Researcher: This site on a bacterial TraR/DksA family transcriptional regulator mixes exposed hydrophobic side chains with charges of both signs. An antibody Fv has to cover the former without burying the latter unpaired.

The target is: MNKEERALLKQKIIDTIQQTREEIRHLEDATQPIAPENAIGRVSRMDAINNKSVSEATLRSAKKKLSNLEAALTKVDLPEFGICVRCKQAIPPARLMFMPQSNRCVRCAER

The starting Fv, numbered sequentially along each chain, is: VH: EVTLKESGPALVKPTQTLTLTCTFSGFPNFRALGAVGWIRQPPGKALEWLANITSSNNKFYNPSLKNRLTISKDTSKNQVVLTMTNMDPVDTATYYCARVKDLRLDVWGQGTMVTVSS VL: DIQMTQSPSSLSASVGDRVTITCLASEDIYGELAWYQQKPGKAPKLLIYAADILESGVPSRFSGSGSGTDYTLTISSLQPEDFATYYCQQIDKYPLTFGGGTKVEIK

The two are predicted to dock like this:
Amino acid sequence: MNKEERALLKQKIIDTIQQTREEIRHLEDATQPIAPENAIGRVSRMDAINNKSVSEATLRSAKKKLSNLEAALTKVDLPEFGICVRCKQAIPPARLMFMPQSNRCVRCAER
Amino acid sequence: EVTLKESGPALVKPTQTLTLTCTFSGFPNFRALGAVGWIRQPPGKALEWLANITSSNNKFYNPSLKNRLTISKDTSKNQVVLTMTNMDPVDTATYYCARVKDLRLDVWGQGTMVTVSS
Amino acid sequence: DIQMTQSPSSLSASVGDRVTITCLASEDIYGELAWYQQKPGKAPKLLIYAADILESGVPSRFSGSGSGTDYTLTISSLQPEDFATYYCQQIDKYPLTFGGGTKVEIK
Repeated sequence: MNKEERALLKQKIIDTIQQTREEIRHLEDATQPIAPENAIGRVSRMDAINNKSVSEATLRSAKKKLSNLEAALTKVDLPEFGICVRCKQAIPPARLMFMPQSNRCVRCAER
Repeated sequence: EVTLKESGPALVKPTQTLTLTCTFSGFPNFRALGAVGWIRQPPGKALEWLANITSSNNKFYNPSLKNRLTISKDTSKNQVVLTMTNMDPVDTATYYCARVKDLRLDVWGQGTMVTVSS
Repeated sequence: DIQMTQSPSSLSASVGDRVTITCLASEDIYGELAWYQQKPGKAPKLLIYAADILESGVPSRFSGSGSGTDYTLTISSLQPEDFATYYCQQIDKYPLTFGGGTKVEIK
């Protein structure tokens, strides 16, 4: 990965971190507890419980994505970043942009 | 078996916004699908990549169409949505959605023809 | 952006012929190339990725080769169902780009 490609990837990681932090803030607001004595009928309450469960799963996924992106950002300037650990060839820039945490090229990842 | 199907209007007037929906089945959710991309093909012409979206909400756009494209997902409906603003007759094409597996397009929808005319 | 140039733009061949389609990248793509087949009125179908890896379910008469900027799709013995247009696509870096296509006509 050349100098220009590394700079573009680093900026993409930074931008995605910012977007993910905003998503997490929104999702944390959406996961507020549902009161069991709510006056809404049982069907409406079940819909609210189901929506909360989906939001909580999405929140957990967003936090994991953020953790992975922060780890990638700490490593992006290292010489071995973007090099396949198996065949030692460069991982394509589009693959790194698509999956910043990838440490294998597609050929080695399928073995 | 994974299937994808495009839906949207067959006819759009110039300057209008096109909204296309990709609905997928054969997976329990979008996360298991991985990523979805949009490709178009003007009649008798080559394929053109438009946009990708991942299950983790990373978005990638063809810069020749930047500022016109927005890609999003609705995981509760197993859908990916593409909007394209300011349509022009040159945007007349068949629009495909496809599963993106390690950037290759391994499963395609049947396509939907969109005609842009007055 | 990486431009992909396919040649020829069209060809005619007989059943049983060996057919070769080429794809030239404007810069090195390090084997990050996919091949697609599209029959008239149908969506494209993935044949090959990573330049030479055959997608599951694709007949073994299809093969890919090449490195650097020069890539080739070969059909070792053309069959009637191989009448189609073939596209290459580079997936080395964004924006992802396709070749102009090669139409194969069977005579």

Modeller: Nothing here is measured; structures and effects on binding are all model predictions.

Researcher: What does VL D92N do in CDR-L3?

Modeller: The modelled interaction gets stronger, and this becomes the parent sequence. Both residues make a backbone hydrogen bond with target A94, and VL K93 loses contact with target P93, so the contacts don't explain the gain.

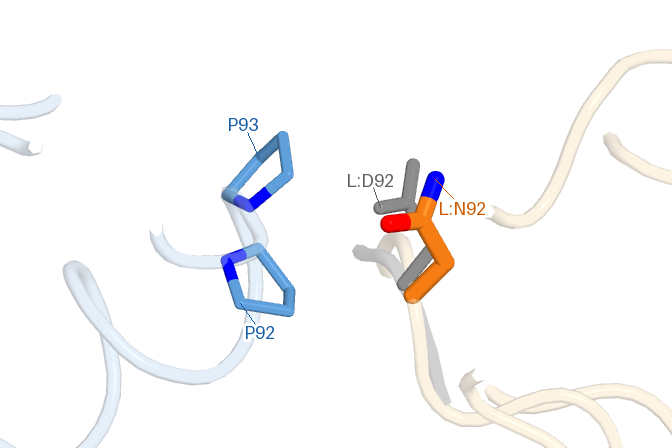
VL D92N near target P92 and P93, with the old side chain gray, the new orange and the target blue. Here and below, any dashes link polar atoms that lie close in one sampled model; the discussion ignores those that don't recur across predictions.

Researcher: And VH N57H with N58F, in CDR-H2?

Modeller: Predicted binding holds level, so the parent sequence stays. VH H57 hydrogen-bonds to target K65, and VH F58 extends the packing from target K12 to I13, T16, L69 and P100. VL I53, however, leaves target R107.

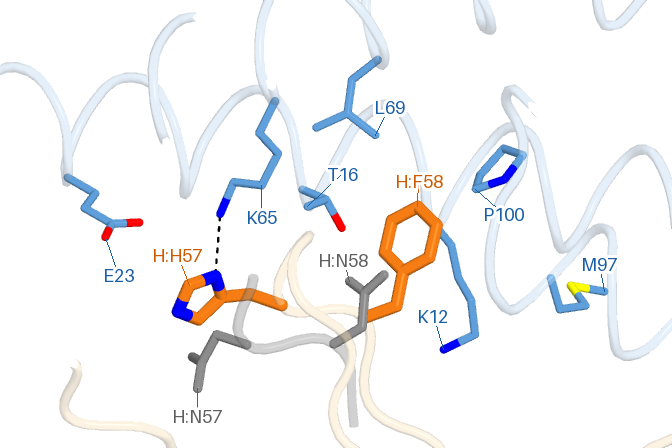
VH N57H and N58F near target K12, T16 and K65.

Researcher: What about VH D102E and R104G, in CDR-H3?

Modeller: That variant is far less likely to bind, by the model, and cannot be placed reliably. In the parent sequence, VH D102 and R104 form salt bridges with target R95 and E110, respectively. Lengthening the acid or removing the arginine could disrupt that pairing, and glycine may loosen the loop.

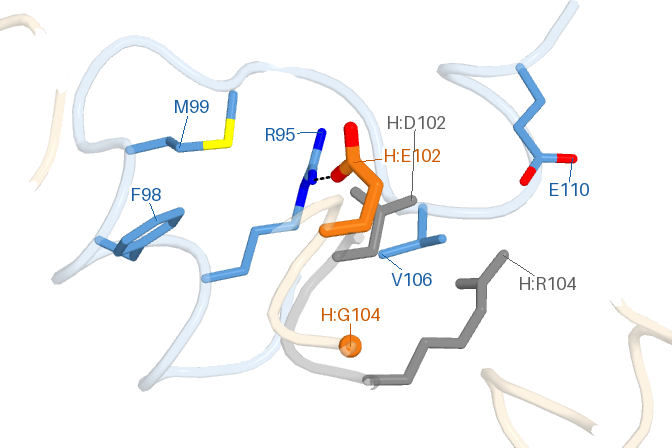
VH D102E and R104G with target R95 and E110.

Researcher: Does VL I53L, in CDR-L2, matter?

Modeller: The prediction hardly moves, and isoleucine stays. Either isomer rests against target R107.

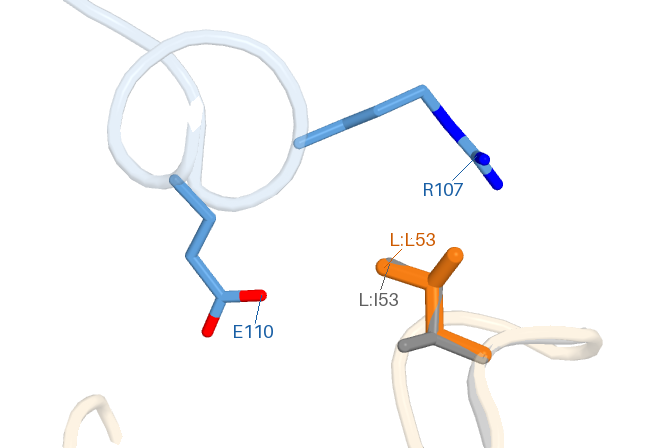
VL I53L by target R107 and E110, with the old binder overlaid on the new pose.

Researcher: How about VH A35G in CDR-H1 with VL Y49S in the framework?

Modeller: The modelled interaction gets much weaker, with no dependable pose. VH A35 normally touches target F98, while VL Y49 lies against target E110 and hydrogen-bonds to it. Smaller residues probably fall short of those partners, though either mutation could be responsible.

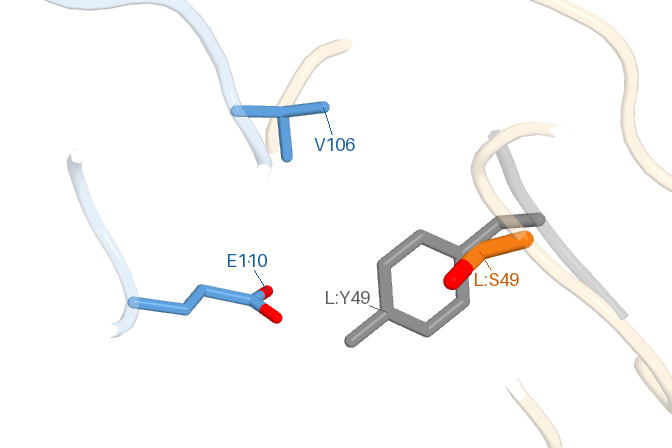
VL Y49S by target V106 and E110, overlaid on the earlier design's pose.

Researcher: And VL I91L with Y94F, in CDR-L3?

Modeller: Predicted binding strengthens, and both are carried forward. VL 91 still only grazes the target, and VL F94 keeps target A94 but loses M97. Elsewhere, VH P28, VH N52 and VL Y49 gain contacts with target V54, F98 and V106, respectively, suggesting that the Fv settles differently.

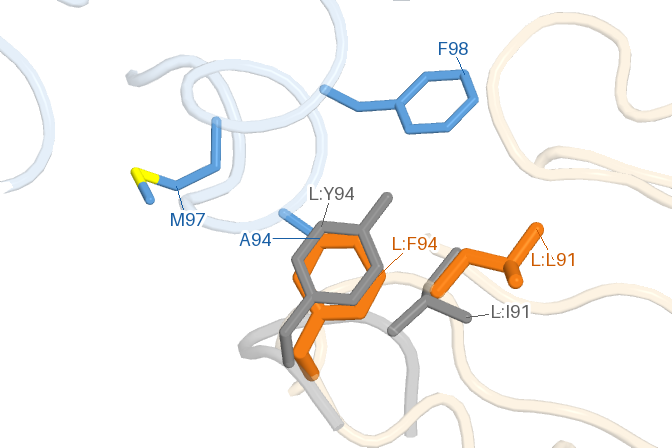
VL I91L and Y94F near target A94, M97 and F98.

Researcher: What of VH R31H in CDR-H1 with T54P in CDR-H2?

Modeller: The model finds little difference, so neither is kept. VH H31 trades a salt bridge with target E23 for a hydrogen bond and loses target L27. Proline touches target F98 as threonine does.

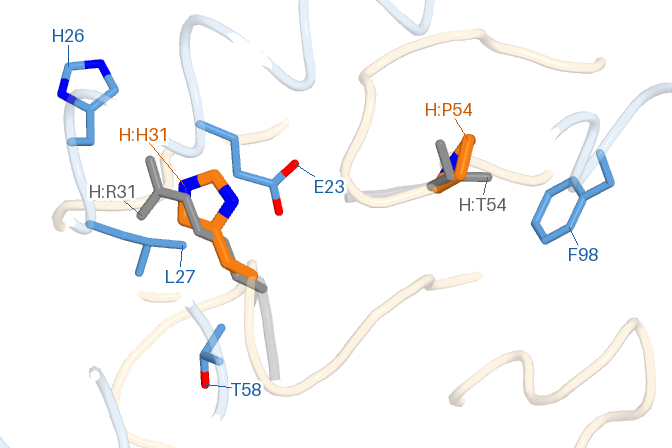
VH R31H and T54P with target E23, L27 and F98.

Researcher: And VH S55D, in CDR-H2?

Modeller: Binding is about as likely, by the model, and serine stays. Serine skims target E23 and K65, whereas aspartate pairs with the lysine but sits near the glutamate. Attraction and repulsion may cancel.

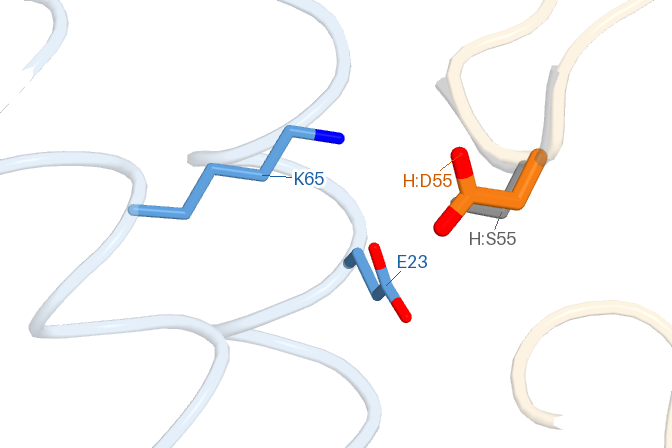
VH S55D with target E23 and K65.

Researcher: What happens with VH R31Y and VL N92Y?

Modeller: This variant is more likely to bind, by the model, and becomes the parent sequence. VH Y31 gives up the salt bridge but lies against target E23, H26 and L27. VL Y92 keeps its backbone bond and covers target P92 and P93, a natural fit for an aromatic ring. VH S55 and S56 gain hydrogen bonds to target E23. Neither tyrosine can be credited alone.

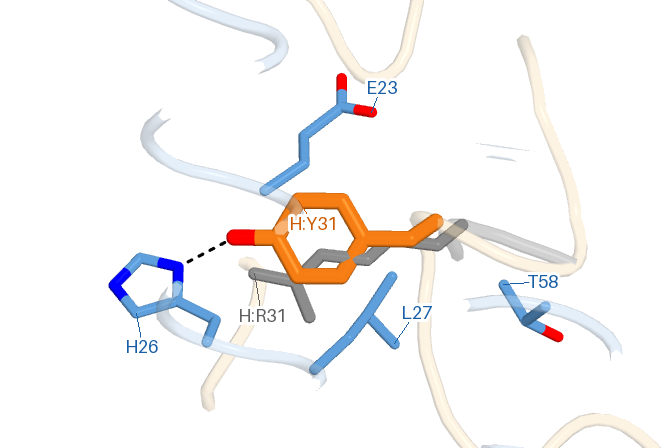
VH R31Y with target E23, H26 and L27.

Researcher: How do VH K59E in CDR-H2 and VL D52E in CDR-L2 fare?

Modeller: They leave predicted binding about level and are dropped. VH 59 goes from brushing target K12 to no lasting contact. VL 52 loses its salt bridge with target R107, which therefore seems dispensable here.

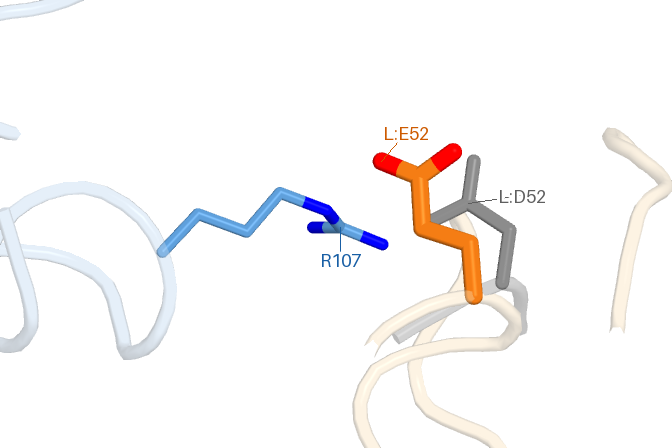
VL D52E beside target R107.

Researcher: And VH A35F with N58E?

Modeller: The modelled interaction weakens. VH F35 packs against target F98, but VH 58 exchanges hydrogen bonds to target K12 and the M97 backbone for one to T16. Other VH contacts disappear too, so either the added bulk or the altered bonding could be at fault.

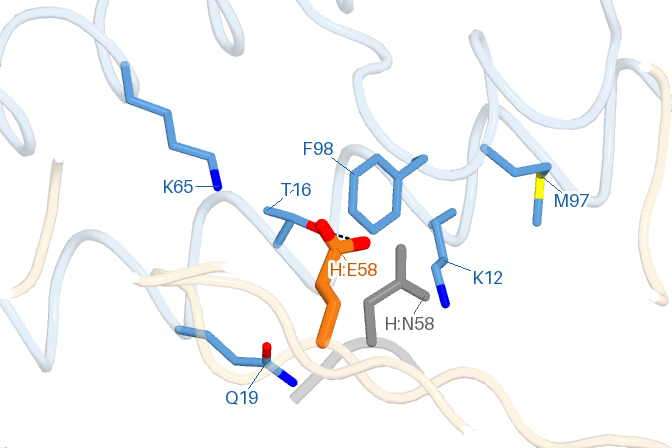
VH N58E near target K12, T16 and M97.

Researcher: What about VL E32N, in CDR-L1?

Modeller: No real change is predicted, so glutamate stays. Both touch target P92, a contact that apparently needs no charge.

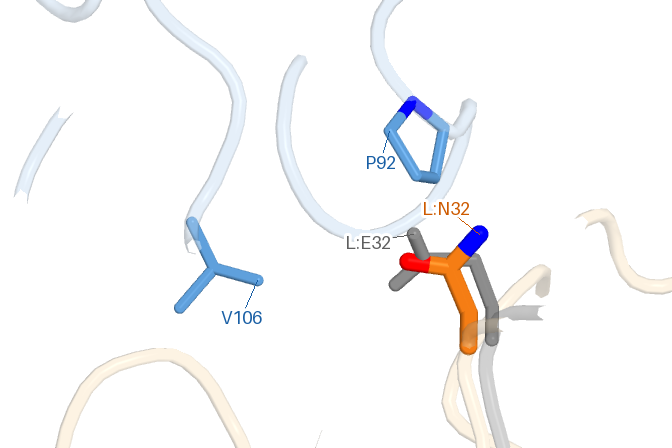
VL E32N with target P92 and V106.

Researcher: And VL K93S, in CDR-L3?

Modeller: By the model it ties with the parent sequence, which stands. Either side chain only skirts target P93 and A94.

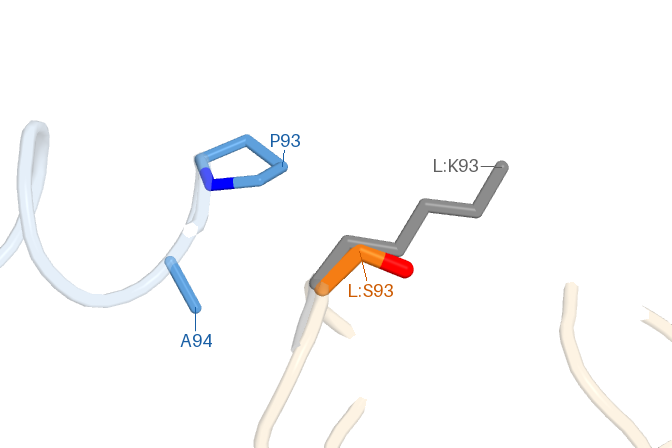
VL K93S near target P93 and A94.

Researcher: What do VH T54S and S56D do?

Modeller: They make binding less likely, by the model. VH S54 still touches target F98. VH S56 hydrogen-bonds to both target E23 and K65, whereas aspartate bridges to the lysine but faces the glutamate's like charge. VH S55 also loses its bond to target E23, so disruption of this network is a plausible cause.

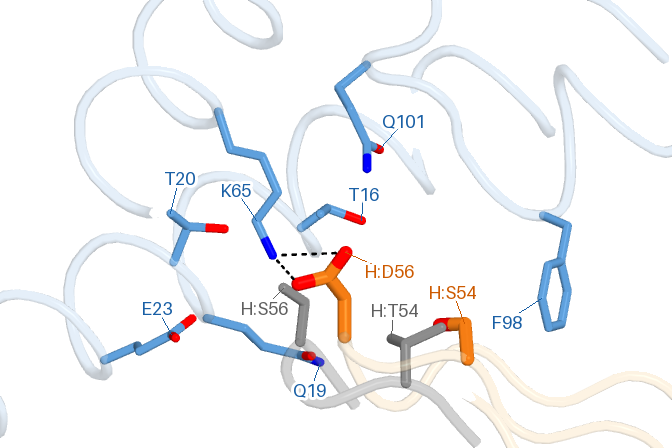
VH T54S and S56D with target E23, K65 and F98.

Researcher: How about VL Y49R with I53W?

Modeller: The modelled interaction is much the same, and neither is adopted. Arginine replaces the hydrogen bond to target E110 with a salt bridge but loses V106, while tryptophan spans target R107 and E110. Reaching that glutamate may be what VL 49 needs, and serine is probably too short.

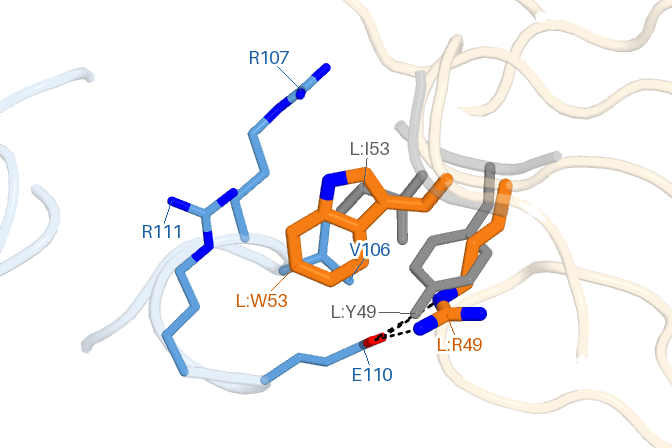
VL Y49R and I53W with target V106, R107 and E110.

Researcher: And VH F60W, in CDR-H2?

Modeller: Predicted binding is steady, so phenylalanine stays. The larger ring covers the same target residues, K12, M97 and F98.

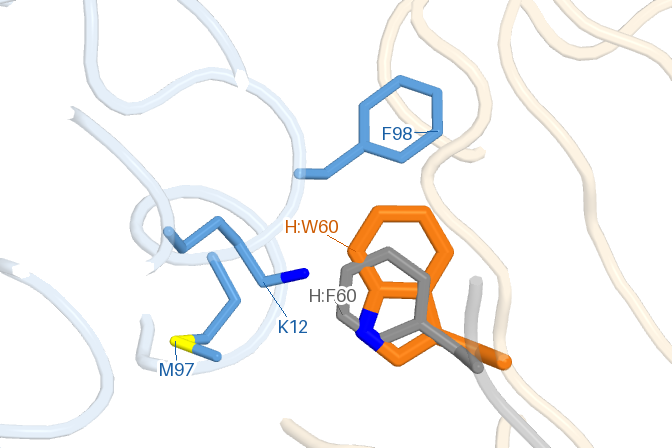
VH F60W with target K12, M97 and F98.

Researcher: What does VH N58Y do?

Modeller: It weakens the modelled interaction. Tyrosine touches target K12 and T16 and bonds to the K12 backbone, replacing asparagine's bonds to that lysine and the M97 backbone. The M97 bond vanishes harmlessly in other variants, so the original lysine bond may matter more. That fits the tolerated phenylalanine, which comes with another mutation and replaces an asparagine lacking that bond.

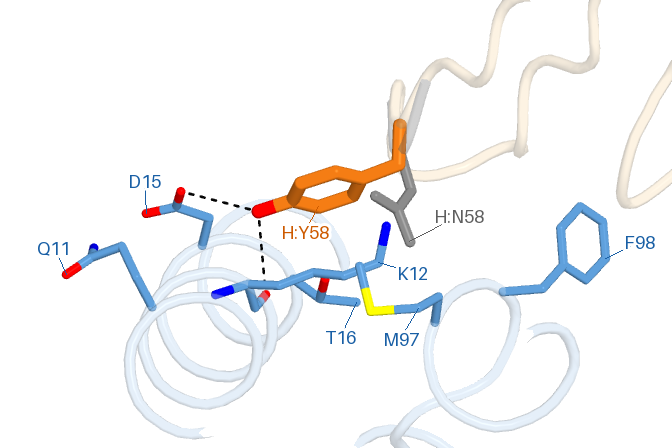
VH N58Y near target K12, T16 and M97.

Researcher: Which design comes out best?

Modeller: The one carrying VH R31Y and VL I91L, D92Y and Y94F. By the model it is far more likely to bind than the start, and its interface is confidently predicted.

Its sequence is: VH: EVTLKESGPALVKPTQTLTLTCTFSGFPNFYALGAVGWIRQPPGKALEWLANITSSNNKFYNPSLKNRLTISKDTSKNQVVLTMTNMDPVDTATYYCARVKDLRLDVWGQGTMVTVSS VL: DIQMTQSPSSLSASVGDRVTITCLASEDIYGELAWYQQKPGKAPKLLIYAADILESGVPSRFSGSGSGTDYTLTISSLQPEDFATYYCQQLYKFPLTFGGGTKVEIK

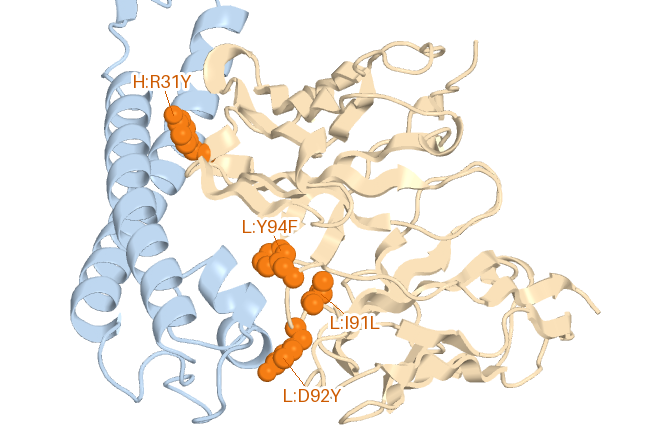
The final complex, with the target pale blue, the binder pale orange and the mutated side chains as orange spheres.

Researcher: So what does this target want from a binder?

Modeller: The predictions favor hydrophobic cover for target F98 and its neighbours, from an aromatic at VH 60 and aliphatic VH V100 and L103. They also favor tyrosines at VH 31 and VL 92, against the target's E23 helix and proline pair, and VL L91 with F94, though each is supported only as a pair.

Around that core, they favor VH D102 opposite target R95, with VH R104 and a long polar side chain at VL 49 reaching target E110. Small, neutral hydrogen bonders suit VH 56, between target E23 and K65, and VH 58, beside target K12. They argue against altering both CDR-H3 salt bridges, shrinking VH 35 and VL 49 together, or putting tyrosine at VH 58, and more tentatively against acids at VH 56 or 58.